Tuning an antibody Fv against a Bradyrhizobium DUF6894 protein

The target is a DUF6894 domain-containing protein from Bradyrhizobium, possibly just one domain of it: MPRFYFDLRDGDKLAVDEEGLELPDIGAVQAEAAISLADMARDAVHSTPLVRNGHRMAIEVRDDAGPVMQVRFSFEVETRKH

The starting Fv, with VH and VL each numbered sequentially, is: VH: QVQLQESGPGLVAPSQSLSITCTVSGFSFTDYGYNWVRQPPGKGLEWLGMIMRYVFRSYNSALKSRLSISKDNSKSQVFLKMNSLHTDDTARYYCARGKYLIMDYWGQGTTLTVSS VL: DIVLTQSPASLSASVGETVTITCRASGNIDGELAWYQQKQGKSPQLLVYSASNLEDGVPSRFSGSGSGTQYSLKINSLQPEDFGSYYCQHYSLPTATFGGGTKLEIK

In silico complex, binder last:
């Protein structure tokens, strides 16, 4: 099975996945990346004082040949005054 | 009720490998990440590494070459493996549940002694 | 790697006193800091996350503060159950590090 690496991006910070995971196909890769991002975003919203309007996160997937896909999250708040 | 319970060999010789199991109950295992932390006798806490609820793993940079963290979702278990043990690895080893790296519930820990 | 320097290493105080423990980071951690309490012979327990948010069930006499590289934990009106060790921890991606700890003893 091919091996894919799931790097975590949180704003300017990048955490490199050095171990990776063997997955059978691109559908499995996309599902894993999407779930990983959703979990990371949920935790960031509850746990970090820096989650604000414009906050961006991503899972950047690579294989041995290079980049494969990115899944991105951005937090946007529109405040309206009357 | 939330429970984390560590189990390990207790005593090992230098140069051998450590394997510790954390067994979890009282909550959905797959909804959380897990951290390993150790505490040498009379000393402070040292973070060893973590595994997120998905695949990502991160390790203490000074110990990284000797550490491996894995899990088994079907058994609600997290595993710590450490190779090439030294007497300095004598400590109480904790597993902790967390949201990412914030550790909200801790096991009672298990003691490892590395001695000839 | 970010290093956390905790001070003082030990502290003696009486019940009813107010104490402050400090944690300095070697680089900006943007408020990604937690505080833990460890009573003698027990596992650590989370007190504060995100520098100033109290974990549920933690008494309001505990408060955390700080930003950038400077953080503190304040304990107002010490109670007998507050004696033990206190650790700060950063969780700035991708790793975590604990401070060296502060042992709070009864005078």

All structures and outcomes here are in silico predictions, with binding judged from a modelled interface and never measured.

The first mutant is VH I102L, in CDR-H3, where the isoleucine only grazes S47 on the target's helix. It ranks better than the starting design and becomes the parent, the design on which new mutants are built and against which they are judged. Leucine settles against S47, although VL L93 loses touch with target L8. The two side chains are the same size, so the gain probably comes from shape: leucine branches farther from the backbone.

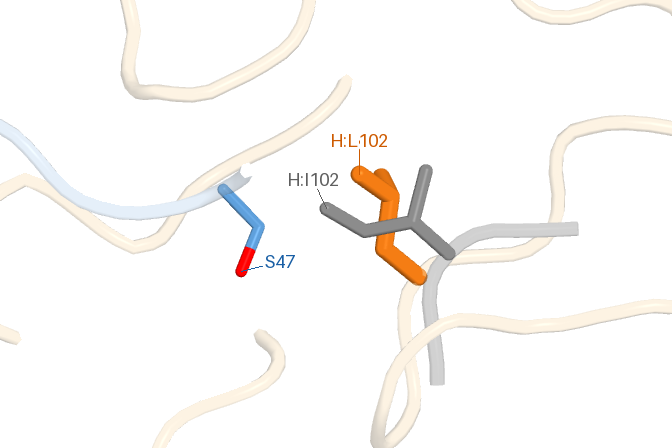
VH I102L beside target S47, with the old side chain in gray, the new one in orange and the target in blue. Throughout, dashed lines are the polar contacts of just the one model drawn; a bond that most other predictions lack is treated as absent in the text.

VH Y100H changes a CDR-H3 tyrosine that rests against D43 and A44 of the target helix. The mutation is predicted to be harmful. Histidine keeps D43 and touches M40 but gives up A44. Its smaller, more polar ring probably covers this surface less well.

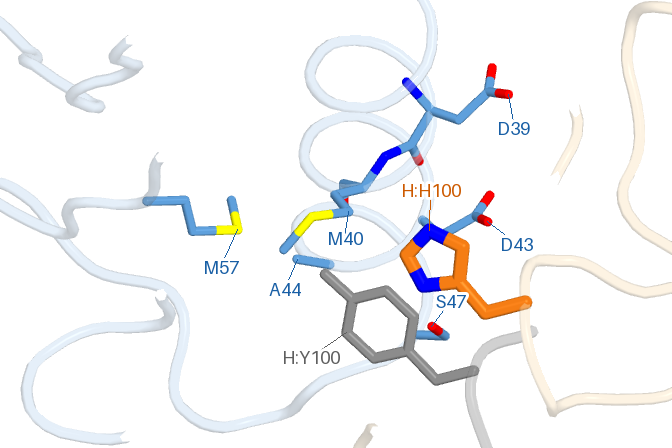
VH Y100H with target D39, M40, D43, A44, S47 and M57.

In CDR-L1, VL E32D shortens a glutamate that forms a salt bridge with target K13, leans on T48 and lies near the like charge of D10. This mutant ranks worse. Aspartate holds no lasting contact with the target, which suggests that the charge is useful only on a side chain long enough to reach the lysine.

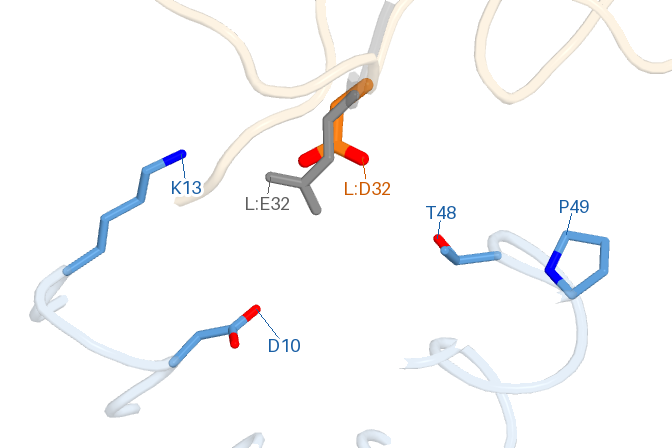
VL E32D with target D10, K13, T48 and P49.

VH V55G removes a CDR-H2 side chain that sits against target F6 and E32. The change is expected to hurt. Glycine makes no stable contact, so the likely cost is the lost nonpolar cover over F6, perhaps along with a floppier loop.

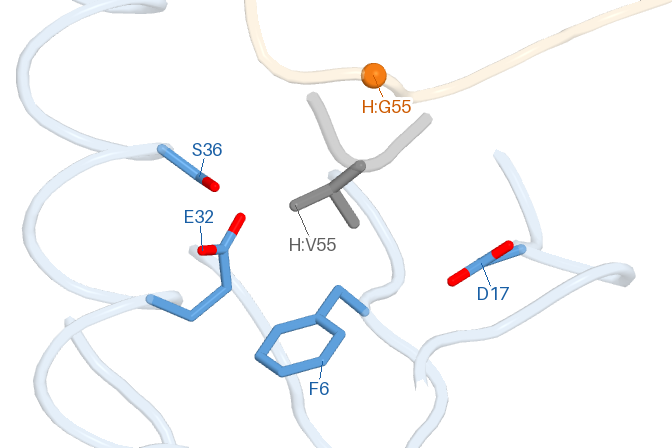
VH V55G with target F6, D17, E32 and S36.

VL L93D puts an acid in CDR-L3, in place of a leucine that just brushes target D10, K13 and M40. The mutant ranks far worse, and the model cannot place it on the target with confidence. With no reliable contacts to read, one can only guess that a carboxylate is unwelcome so close to D10 and the nonpolar M40.

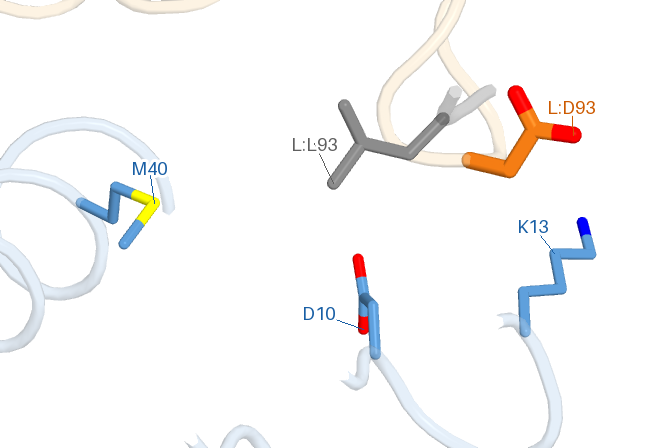
VL L93D with target D10, K13 and M40.

VL L93A trims the same lightly touching leucine to a methyl group. It is inferior to the parent by the score. The alanine's backbone hydrogen-bonds to target K13, and contacts shift elsewhere: VH M52 moves from target L8 to D39 and M40, and VH F56 lets go of A15. Both substitutions suggest that leucine's nonpolar bulk matters more than its faint contacts imply.

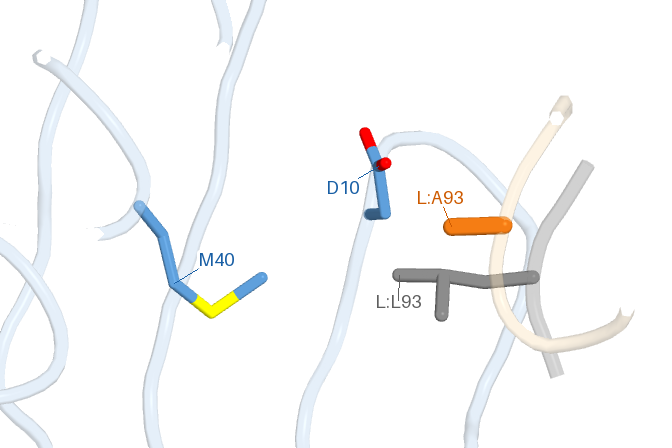
VL L93A with target D10 and M40.

VH Y100W enlarges the aromatic ring that lies against target D43 and A44. The mutation is predicted to be helpful and is carried into the parent. Tryptophan spreads over M40, A44 and S47 on the helix and reaches D10 on a strand. A broad, mostly nonpolar ring seems to fill the space between them better than tyrosine does, which fits the earlier loss with histidine.

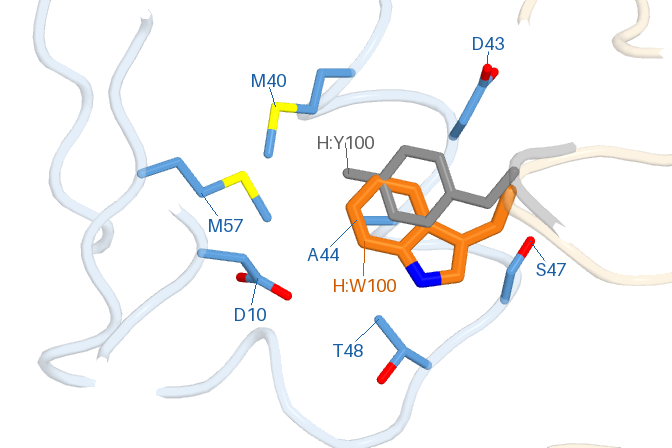
VH Y100W with target D10, M40, D43, A44, S47, T48 and M57.

VL P94I replaces a CDR-L3 proline that touches target A15. This mutant is expected to be a weaker binder. Isoleucine still meets A15, but the Fv shifts on the target, and VH R53 loses its salt bridge to D43 while VH Y54 leaves S36. New contacts, such as VL L93 with target L8, apparently do not compensate. Proline may be holding the loop in a shape that suits the rest of the interface.

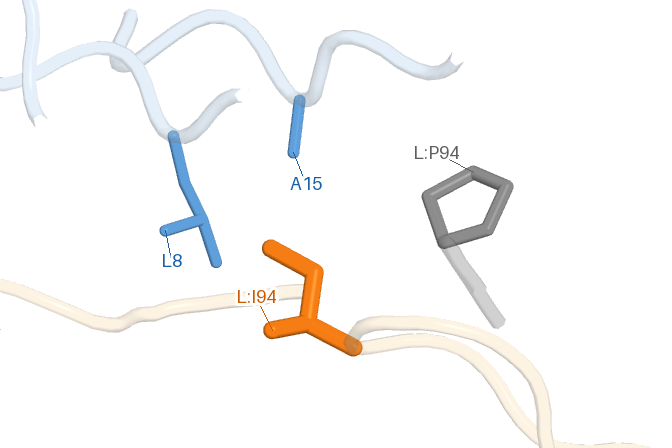
VL P94I with target L8 and A15, the old binder overlaid on the new pose.

VH Y54N swaps out a CDR-H2 tyrosine that lies across target L8, S36, D39 and M40. The mutant ranks better and becomes the parent. Asparagine sits against target E32 instead and hydrogen-bonds to it. Meanwhile VH M52 and R53 close in on target M40, and VH K99 gains a salt bridge to D43, though VH W100 leaves D10 and VL E32 loses a hydrogen bond to T48. The small amide probably helps both by pairing with the acid and by making room for its neighbours. A large side chain with a wide footprint is not always the best occupant of its site.

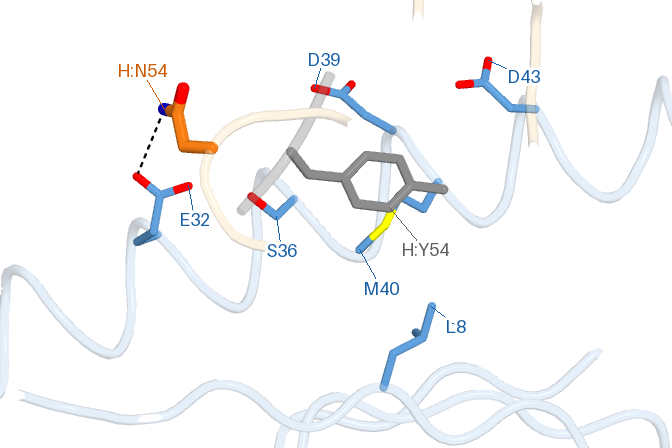
VH Y54N with target L8, E32, S36, D39, M40 and D43.

Also in CDR-H2, VH F56P replaces a phenylalanine nestled against target L8, A15 and M40. By the score, the result is inferior. Proline keeps L8 and touches D17 but no longer reaches A15 or M40, and VH N54 and V55 both ease away from target E32. The aromatic ring likely suits this hydrophobic patch better, and proline's constrained backbone may also distort the loop.

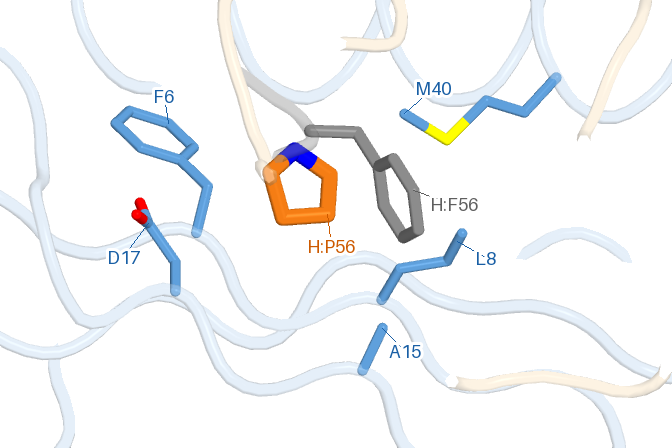
VH F56P with target F6, L8, A15, D17 and M40.

VH W100Y restores the original tyrosine, at a position where tryptophan now contacts target L8, M40, D43, A44, S47 and M57. The reversal is expected to hurt. Tyrosine hydrogen-bonds to D10 but keeps only A44 from that set, and VH R53 and K99 both lose their salt bridges to D43. The new hydrogen bond appears to be a poor trade for the larger ring's coverage.

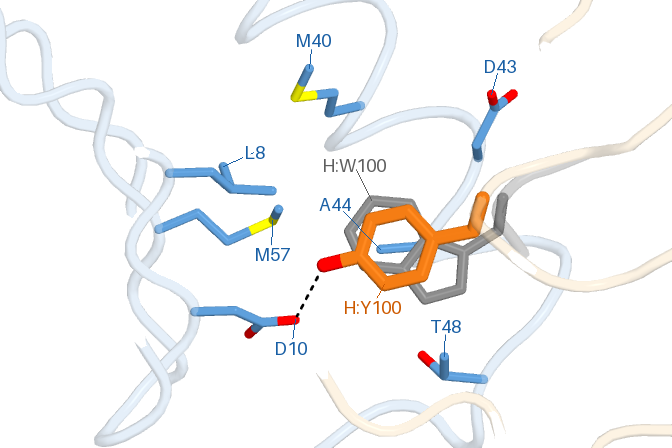
VH W100Y with target L8, D10, M40, D43, A44, T48 and M57.

VH Y59H alters a CDR-H2 tyrosine that lies against E19, in a target loop, and hydrogen-bonds to it. The mutation is predicted to be harmless but no improvement, so the parent keeps tyrosine. Histidine makes only glancing contact with E19. The hydrogen bond may be worth little here, perhaps because VH R57 already engages the same glutamate through a salt bridge.

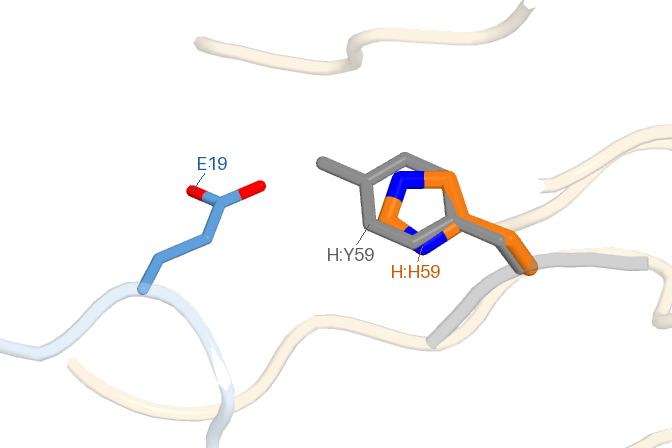
VH Y59H with target E19.

VH W100H puts a small polar ring in place of the tryptophan that spans the target helix and the strand residues L8 and M57. It ranks far worse. Histidine touches only D43, with a backbone hydrogen bond to it, and the salt bridge from VH K99 to D43 disappears. Losing the contacts with L8, M40 and M57 is the likely cause.

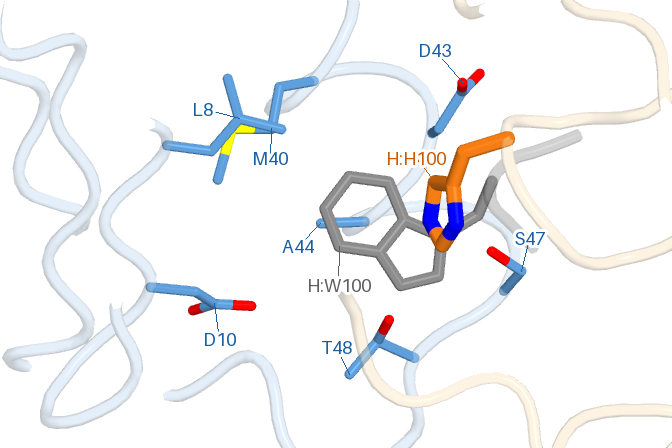
VH W100H with target L8, D10, M40, D43, A44, S47 and T48.

VL P94I is now tested in the parent carrying VH N54, where the proline still touches target A15. This time the mutant is expected to be a much weaker binder. Isoleucine contacts target L8, D10, K13, L14 and A15, but VH N54 loses its hydrogen bond to target E32, and VH M52 and R53 come away from M40. In both backgrounds the substitution seems to unsettle CDR-H2, so richer contacts at the mutated residue can go with a poorer interface overall.

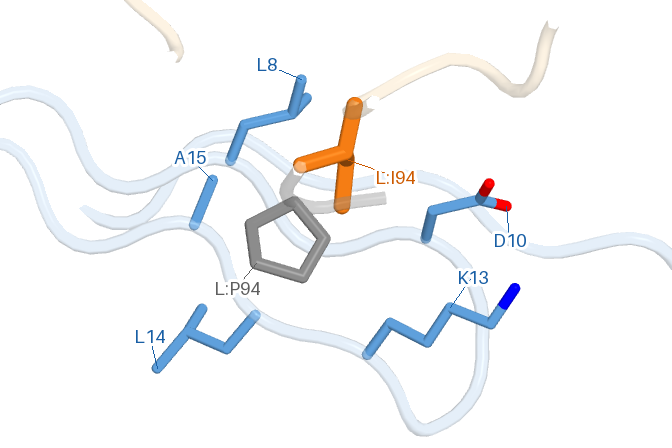
VL P94I with target L8, D10, K13, L14 and A15.

VH W100N trades the tryptophan, with its contacts to target L8, M40, M57 and their neighbours, for a small amide. The mutation is predicted to be very harmful. Asparagine hydrogen-bonds to the backbone of M40, and its own backbone bonds to D43, but the broad nonpolar contact is gone, as is the salt bridge from VH R53 to D43. As with tyrosine and histidine, hydrogen bonds do not seem to replace the surface that tryptophan buries.

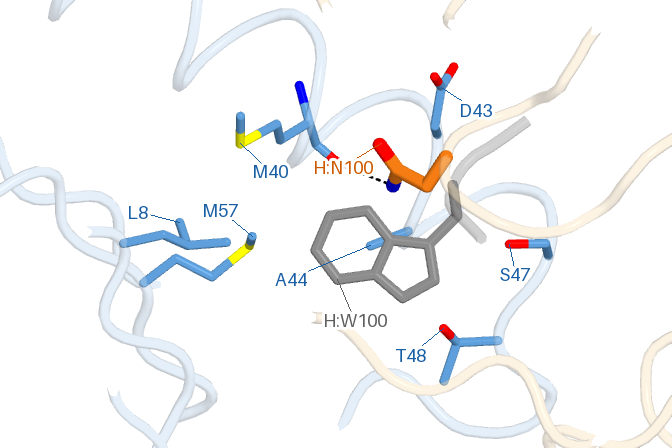
VH W100N with target L8, M40, D43, A44, S47, T48 and M57.

The best design carries VH Y54N + Y100W + I102L, with VL unchanged. It ranks far better than the start, and its predicted interface is moderately confident. Its sequence is: VH: QVQLQESGPGLVAPSQSLSITCTVSGFSFTDYGYNWVRQPPGKGLEWLGMIMRNVFRSYNSALKSRLSISKDNSKSQVFLKMNSLHTDDTARYYCARGKWLLMDYWGQGTTLTVSS VL: DIVLTQSPASLSASVGETVTITCRASGNIDGELAWYQQKQGKSPQLLVYSASNLEDGVPSRFSGSGSGTQYSLKINSLQPEDFGSYYCQHYSLPTATFGGGTKLEIK

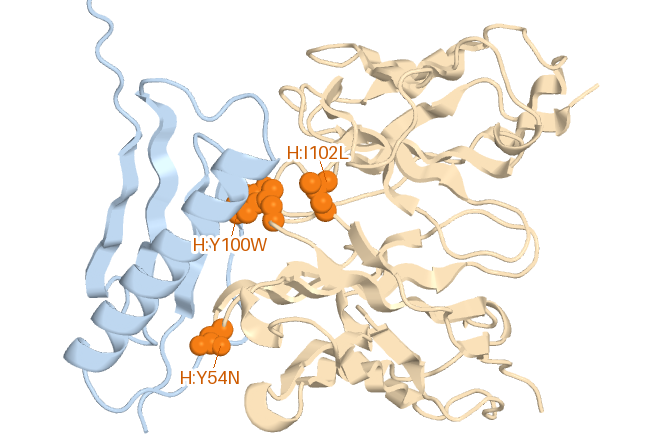
The final complex, with the target in pale blue, the Fv in pale orange and the side chains that differ from the start as orange spheres.

Against this target, the predictions favor nonpolar cover for the patch where helix residues M40 and A44 meet strand residues F6, L8, A15 and M57. That means a large aromatic at VH 100, with tryptophan the best of those tried, along with phenylalanine at VH 56, valine at VH 55 and leucine at VL 93. Leucine at VH 102 suits target S47.

Around that patch, they favor polar groups of the right reach: a small amide at VH 54 for target E32, and glutamate at VL 32 for target K13. The modelled interface also pairs VH R53 and K99 with target D43, VH R57 with E19 and VH K64 with E18, though these binder residues were never mutated. VH 59 tolerates either tyrosine or histidine.

The predictions argue against shrinking VH 55, VH 100, VL 32 or VL 93, putting proline at VH 56, and replacing VL P94 with isoleucine. The heaviest predicted penalties come from small polar residues in place of VH W100, an acid at VL 93, and VL P94I once VH N54 is in place.